The target is SixA, a putative phosphohistidine phosphatase from Calditerrivibrio nitroreducens: MKVYFIRHAIAMEREEWKDDDLKRPLTKDGIKKFKSFFKKISRSLKKPDLLIASEAERSIATAKIIARIYDIDYKIDNRINPGADIMQYKLLLDEMADNNINSVAIVGHEPDLSNFISFYIAETALSLKLKKGAIVYVKDKVLYGLIQPDLI

The starting antibody Fv is: VH: EVQLVQSGAEVKKPGESLKISCKGSGYTDDDVFIGWVRQMPGKGLEWMGVIYPDESFIRYSPSFQGQVTISADKSISTAYLQWSSLKASDTAMYYCARLNGEYDPGGNVIGLAVWGKGTTVTVSS VL: QSVLTQPPSASGTPGQRVTISCSGSSSNARSIIFYWYQQLPGTAPKLFIYRDDQRASGVPDRFSGSKSGTSASLAISGLRSEDEADYYCAAFDLPKFTLVFGTGTKVTVL

Backbone model:
């Protein structure tokens, strides 16, 4: 199974936001930067069978950009909400594999993504740096790429 | 150079609230884990929990879950440890510590490379 | 939770080798990462060994760490009087994203 692990785009600073953290939005600059970055990447990365966001607005807004570029829908799953542990991600991916999903993109949060990716491909902690908007491409638990927005 | 500056010593009575602070300086990376460690007088080190201030990620040791609150204000590079009602058994040294990017540049493990000098909390009737 | 057990004390004369064990249990040995800390009297702990066997900056090469399964060991070769301190192992458990300290070992230089 191919998995795209995607950290949500640049959001408003947590200290500047006065409402529920799940409602904290992407910045206008964050939307612009991620859209430009993902358009370039989508030329090489094939669209997934399934695109999943958390309940957080910053994840949903990032997924909407991806969904529009690939012309696909997205789903919301609370197992990848901010603060998710390795077991929650594992249950989600096991469900996808059991349903014969060939490829999935997941828009999640740090450090949850780095924790799960490290466990998923290595079963130990890896020194990973996922900037906002970063993409990790994994196929059959093998790392194929880590793509940072500022590298392209 | 990365440094952690902790708030001054506290003398309190049982039942009082307390919030102590840990201010970071000299680091350029916003993705930083801050952990808290208790050391009771003449005893060993005890892990309390960790916060990742950029996101809503907090993990408590089972022994401290529900006993304390860990929080942060990223705008001033400060983490907090808070009690709603102190007990005499909370008398201890409290250290904050963080991962040094030199040893774990990804910041995704809890290797406590940089330590504050500690905050002494004394709770006596 | 796993308990990390260390001997309460260890001693040696100058020039001797001292070894400190750190024993625990875990669901997966690969997902456990060990650290060692030195604590001098009246000071904050200092990182000596990270990621099982790596020396932190400024730590003398007479300090070495090792891992075997779910256990770790710290060795001090060529013991010196300045090595008299408390030593703590710590284990990071990746699946639980938590740290556990060992019980601590007081090293005495005779």

The site spans a charged patch (Arg7, Arg14, Asp21, Arg58, Lys129, Lys132), a loop around Pro111, and a stretch from Asn115 through Phe119 to Ser127. Antibody residues are marked heavy or light, and unmarked residues belong to the target. Numbering runs sequentially along each chain. All structures and outcomes here are computed, and none is measured. Each mutant is built from, and compared with, the incumbent, the best design so far.

Heavy Ser56 hydrogen-bonds to Arg14 and Asp21, and light Arg51 to Ser127 and the Ala125 backbone, while heavy Tyr103 and light Gln54 make no lasting contact. Does binding get worse or better with heavy Ser56Leu, heavy Tyr103Asp, light Arg51His and light Gln54Asn?

Prediction: Better, most likely, and this mutant becomes the incumbent. Heavy Leu56 rests against Arg14 and Asp21, light His51 only grazes the former partners, and the other two positions stay clear. Heavy Asp30 gains a salt bridge to Lys132. Leucine packing may help, but no single substitution can take the credit.

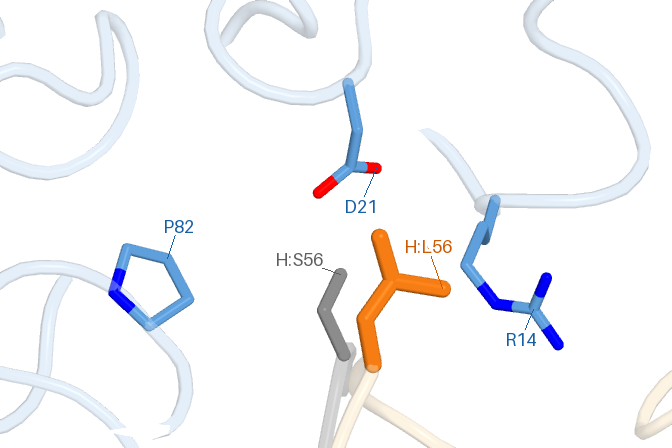
Heavy Ser56Leu, with the old side chain gray, the new one orange, and target Arg14, Asp21 and Pro82 blue. Only one of the repeated predictions is pictured each time, with dashes for its possible hydrogen bonds; the discussion ignores those that don't recur across predictions.

Heavy Phe33 lies against Pro111, and light Ile33 against Ala125. Is a mutant with heavy Phe33Val and light Ile33Leu predicted to bind more strongly?

Prediction: No, it appears to bind far more weakly. No reliable pose emerges. Valine may be too short to reach Pro111, though either substitution could contribute.

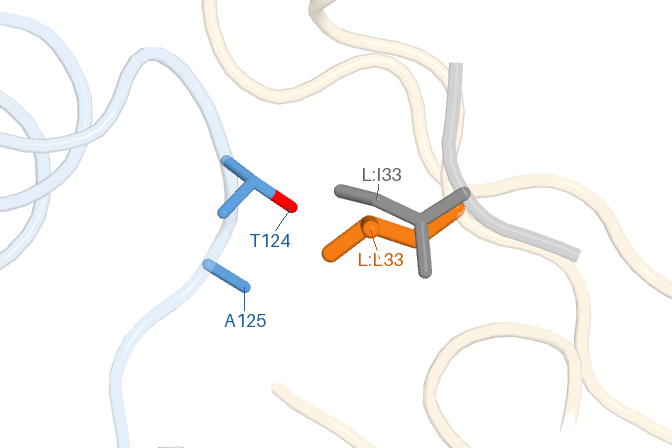
Light Ile33Leu beside target Thr124 and Ala125.

Heavy Asn100 has no stable contact with the target. How does heavy Asn100Asp change affinity?

Prediction: Probably lowers it. The aspartate also stays clear, and heavy Asp31 loses its packing against Lys129. The contacts offer no clear explanation.

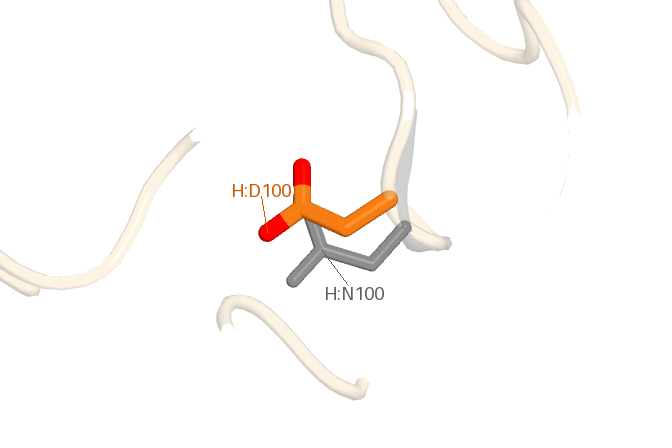
Heavy Asn100Asp, with no target residue near enough to draw.

Heavy Tyr52 meets Glu110 and Pro111, and heavy Leu56 meets Arg14 and Asp21. Heavy Pro53 grazes Arg14, and heavy Gly107 brushes Ser114 and Leu128. Assume the heavy chain takes Tyr52Trp, Pro53Gly, Leu56Glu and Gly107Asp. Is binding predicted to drop?

Prediction: Yes, steeply. The complex cannot be modelled with confidence. Extra bulk, a looser loop and an acid near Asp21 are all possible causes.

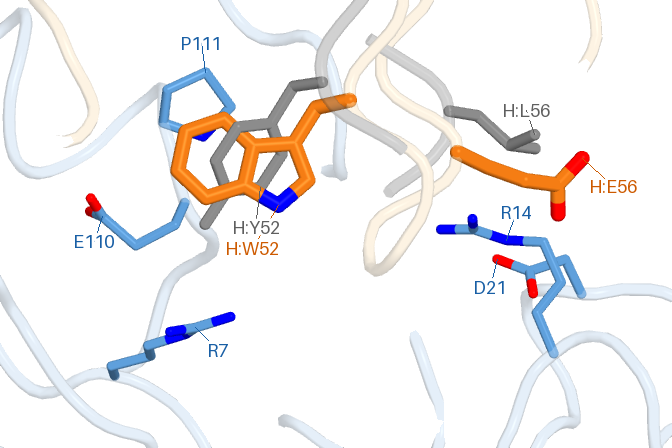
Heavy Leu56Glu and Tyr52Trp among target Arg7, Arg14, Asp21, Glu110 and Pro111.

Heavy Asn108 touches Asn115 and hydrogen-bonds to Ser118, while light Leu94 nestles among Ile86, Ser118, Phe119 and Thr124. What are heavy Asn108Thr and light Leu94Ile likely to do to binding?

Prediction: Likely diminish it. Heavy Thr108 now meets Pro111 and Ser114, and light Ile94 meets Thr124 and Ala125. Losing the hydrogen bond or the nonpolar contact with Phe119 may be the cost.

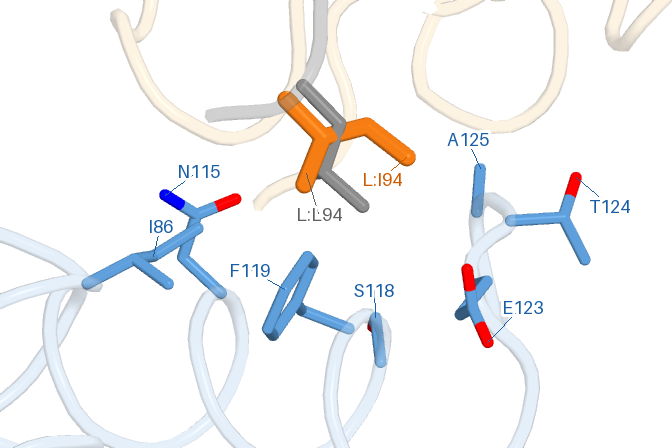
Light Leu94Ile near target Ile86, Phe119, Thr124 and Ala125.

Heavy Leu56 contacts Arg14 and Asp21, heavy Phe57 contacts Pro111, heavy Gly107 skims Ser114 and Leu128, and light Ile33 touches Ala125. Does binding get worse or better with heavy Leu56Ser, Phe57Tyr and Gly107Asn plus light Ile33Leu?

Prediction: Much worse, most likely. With no dependable pose, the loss cannot be traced to a particular contact or substitution.

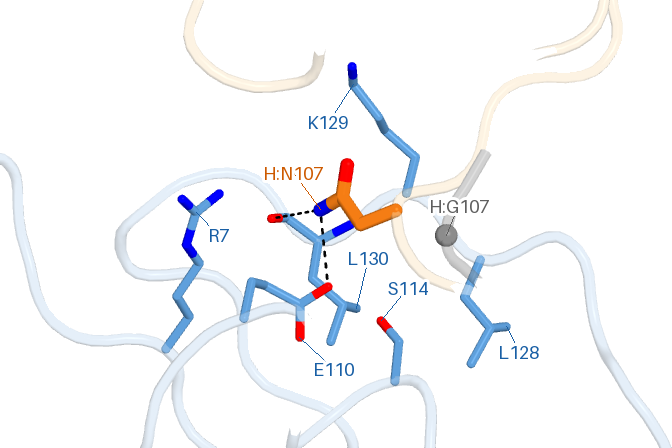
Heavy Gly107Asn near target Ser114, Leu128 and Lys129.

Heavy Leu99 makes no lasting contact, and light Pro95 leans on Phe119. Is a mutant with heavy Leu99Asn and light Pro95Val predicted to bind more strongly?

Prediction: Yes, it appears to, and both substitutions join the incumbent. Light Val95 still meets Phe119 and heavy Asn99 stays off the target, so the contacts leave the gain unexplained.

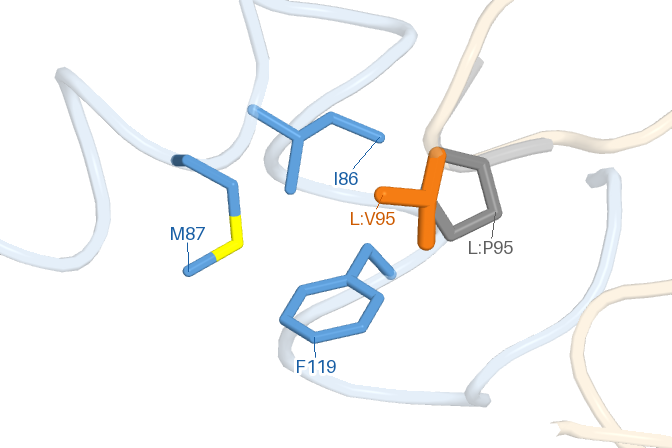
Light Pro95Val beside target Ile86, Met87 and Phe119.

Heavy Phe57 sits on Pro111, and light Arg30 forms a salt bridge with Glu123. How do heavy Phe57Leu and light Arg30Lys change affinity?

Prediction: They probably lower it sharply. Heavy Leu57 touches Gly83 and Pro111, while light Lys30 touches Glu123 without the bridge. Heavy Glu55 also loses a bridge to Arg24. The aromatic ring may help position its loop, though its effect is not isolated.

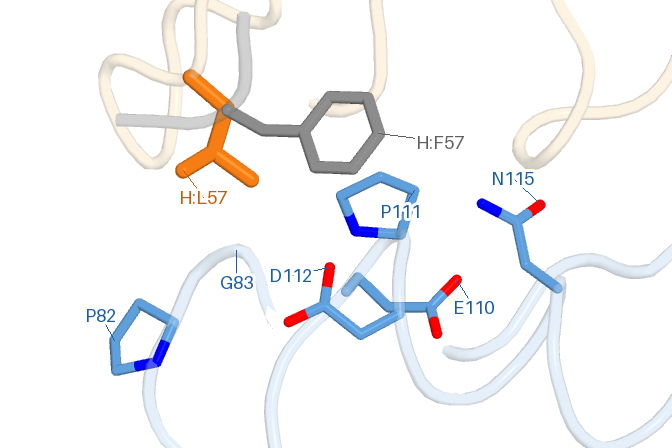
Heavy Phe57Leu near target Gly83 and Pro111.

Heavy Asp29 pairs with Lys129, and heavy Arg59 hydrogen-bonds to the Gly83 backbone. Assume heavy Asp29Tyr and Arg59Tyr are introduced. Is binding predicted to drop?

Prediction: Yes, by a wide margin. Heavy Tyr29 finds no steady partner, and heavy Tyr59 only brushes Asp112. Heavy Asp31 loses its own salt bridge to Lys129, suggesting that weaker charge pairing is part of the cost.

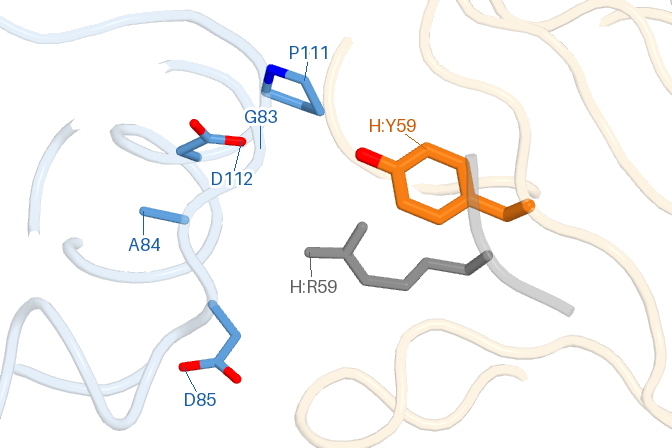
Heavy Arg59Tyr near target Gly83, Asp85 and Asp112.

Heavy Phe33 covers Pro111. In this incumbent, heavy Asn108 lies along Ser127 and Leu128, hydrogen-bonding to the latter's backbone. What are heavy Phe33Val and Asn108Gly likely to do to binding?

Prediction: Likely diminish it. Neither replacement keeps a stable contact, probably because both are too small to span the gap.

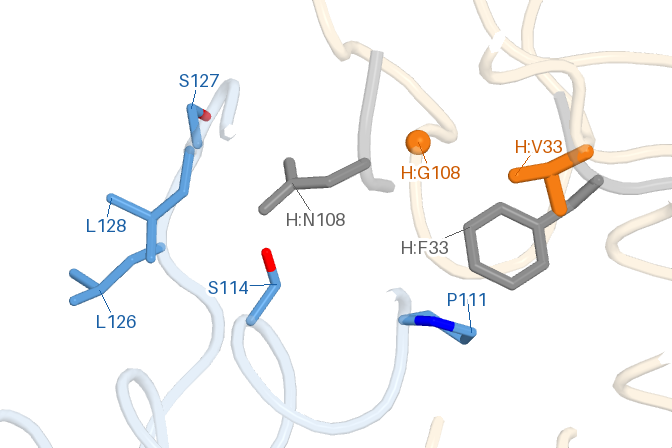
Heavy Asn108Gly and Phe33Val with target Pro111, Ser127 and Leu128.

Light Leu94 sits among Ile86, Ser118, Phe119 and Thr124. Does binding get worse or better with light Leu94Met?

Prediction: Better, most likely, and the incumbent takes it on. Light Met94 gives up Ile86, keeps the other partners and hydrogen-bonds through its backbone to Asn115. Light Phe97 now reaches Pro111 and light His51 reaches Ala125, although light Val95 leaves Phe119. The flexible, unbranched side chain may let the light chain settle more closely.

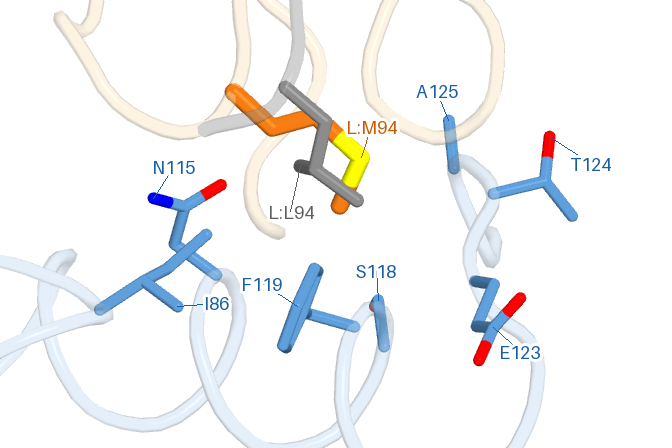
Light Leu94Met among target Asn115, Ser118, Phe119 and Thr124.

Heavy Asp54 forms salt bridges with Arg7 and Lys132 but lies near the like-charged Glu13. Is the heavy Asp54Trp mutant predicted to bind more strongly?

Prediction: No, it appears to bind much more weakly. The tryptophan merely grazes Arg24. A small acid seems to suit this basic spot despite the nearby glutamate, and a bulky neutral ring cannot replace its charge.

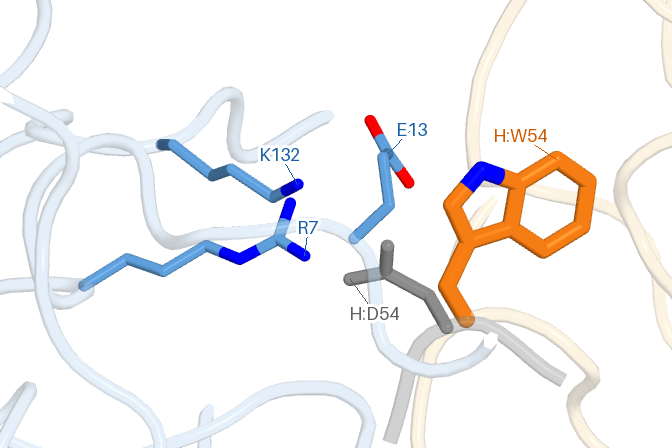
Heavy Asp54Trp with target Arg7, Glu13 and Lys132.

Heavy Tyr52 presses on Glu110 and Pro111, and light Phe97 on Pro111 and Asn115. Light Phe92 skims Asn115, and light Val95 skims Asp85, Ile86 and Met87. How does heavy Tyr52Trp with light Phe92Gln, Val95Ile and Phe97Leu change affinity?

Prediction: Probably lowers it greatly. The antibody shifts: heavy Trp52 keeps only Pro111, light Leu97 keeps only Asn115, light Gln92 loses touch, and light Ile95 meets Ile86 and Phe119. Heavy Phe33 leaves Pro111, and heavy Asp54 trades Arg7 for Arg24. Reshaping the aromatic cluster around Pro111 may be responsible.

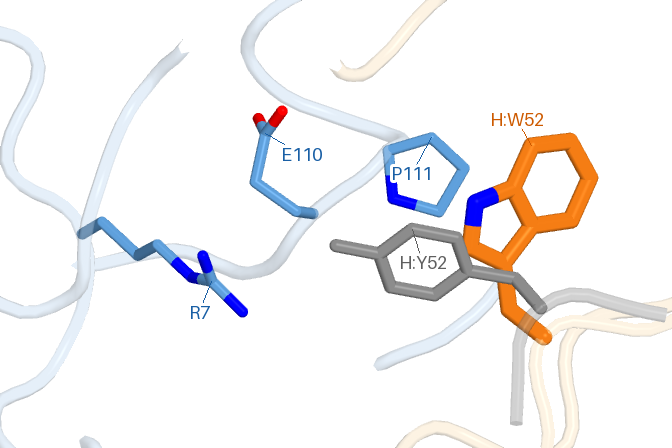
Heavy Tyr52Trp beside target Arg7, Glu110 and Pro111.

Heavy Tyr52 contacts Glu110 and Pro111, while light Met94 engages Asn115, Ser118, Phe119 and Thr124. Assume heavy Tyr52Asn and light Met94Leu are introduced. Is binding predicted to drop?

Prediction: Yes, severely. No trustworthy pose is found. Removing a ring from Pro111 plausibly compounds the loss of the favorable methionine.

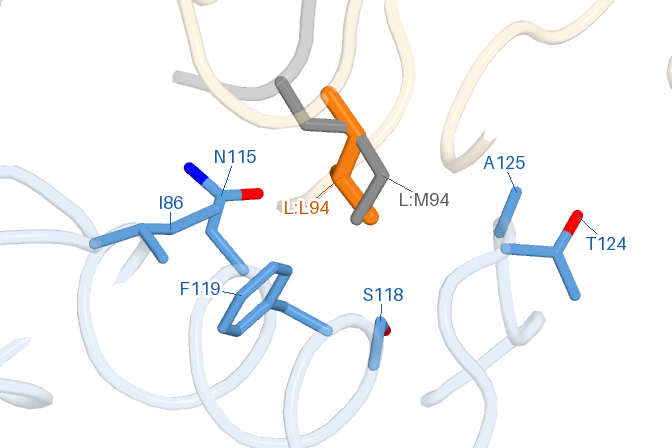
Light Met94Leu near target Asn115, Ser118, Phe119 and Thr124.

Heavy Phe33 rests on Pro111. What is heavy Phe33Ser likely to do to binding?

Prediction: Likely diminish it. Serine makes no lasting contact, and light Phe97 also slips off Pro111, although heavy Val109 moves in. As with the valine mutants, a smaller side chain seems unable to stand in for the ring.

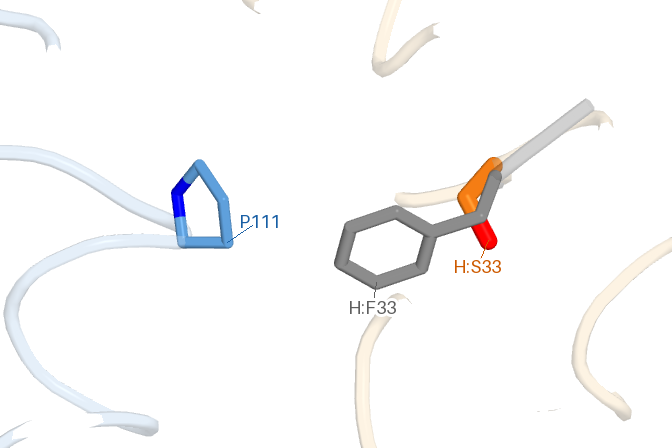
Heavy Phe33Ser beside target Pro111.

Heavy Leu56 lies against Arg14, and light Met94 engages Asn115, Ser118, Phe119 and Thr124. Does binding get worse or better with the reversions heavy Leu56Ser and light Met94Leu?

Prediction: Worse, most likely. Heavy Ser56 only brushes Arg14, Asp21 and Gly83, while light Leu94 regains Ile86 but lacks the hydrogen bond to Asn115. This fits the earlier methionine gain, leaving the share of heavy Leu56 uncertain.

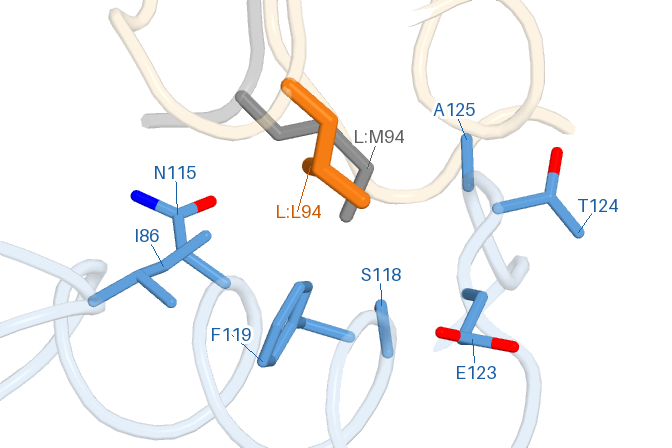
Light Met94Leu among target Ile86, Asn115, Phe119 and Thr124.

Light Arg30 forms a salt bridge with Glu123. Is the light Arg30His mutant predicted to bind more strongly?

Prediction: No, it appears comparable, and the incumbent stays. Histidine scarcely reaches Glu123 and Thr124, so the bridge seems dispensable. That points toward heavy Phe57Leu as the likelier problem in its earlier pairing with light Arg30Lys.

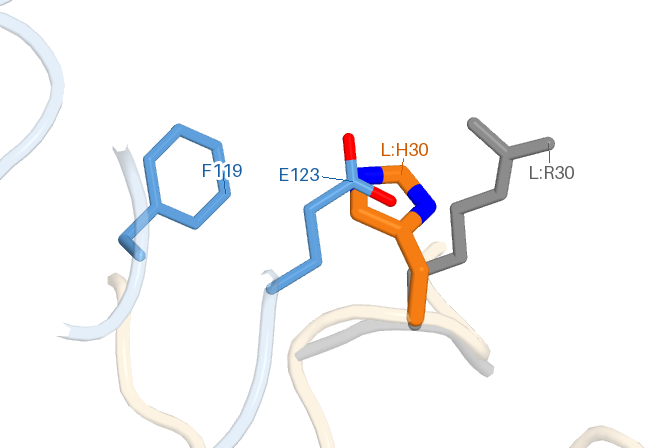
Light Arg30His near target Phe119 and Glu123.

The best design overall carries heavy Ser56Leu, Leu99Asn and Tyr103Asp with light Arg51His, Gln54Asn, Leu94Met and Pro95Val. Its interface is modelled confidently, and it is predicted to bind far better than the start.

Its sequence is: VH: EVQLVQSGAEVKKPGESLKISCKGSGYTDDDVFIGWVRQMPGKGLEWMGVIYPDELFIRYSPSFQGQVTISADKSISTAYLQWSSLKASDTAMYYCARNNGEDDPGGNVIGLAVWGKGTTVTVSS VL: QSVLTQPPSASGTPGQRVTISCSGSSSNARSIIFYWYQQLPGTAPKLFIYHDDNRASGVPDRFSGSKSGTSASLAISGLRSEDEADYYCAAFDMVKFTLVFGTGTKVTVL

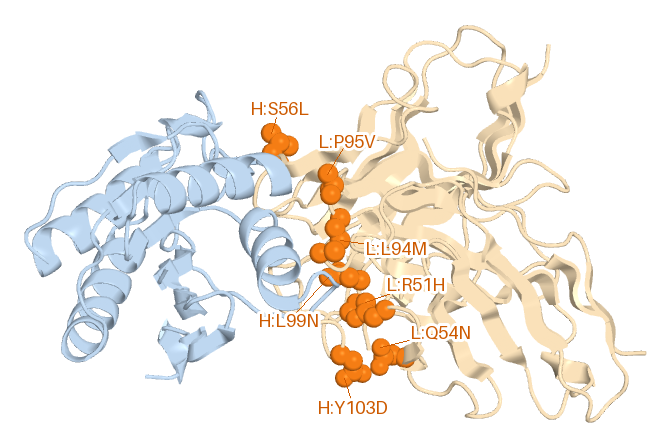
The final complex, with the target pale blue, the antibody pale orange and the side chains that differ from the start as orange spheres.

What does this target want from a binder? The predictions favor aromatic rings around Pro111, supplied by heavy Phe33, heavy Tyr52, heavy Phe57 and light Phe97, with the most direct evidence for heavy Phe33. They also favor acids facing Arg7, Lys129 and Lys132, most clearly heavy Asp54, supported by the aspartates at heavy positions 29 to 31. Beside Phe119, methionine is preferred at light position 94. Leucine at heavy position 56 plausibly suits Arg14, while light position 30 tolerates histidine in place of arginine.

The predictions argue against shrinking heavy Phe33, replacing heavy Asp54 with a bulky neutral residue, or placing aspartate at heavy position 100. Mutants that alter the other rings around Pro111, heavy Gly107 or heavy Asn108 also fare poorly, though always in company with other substitutions.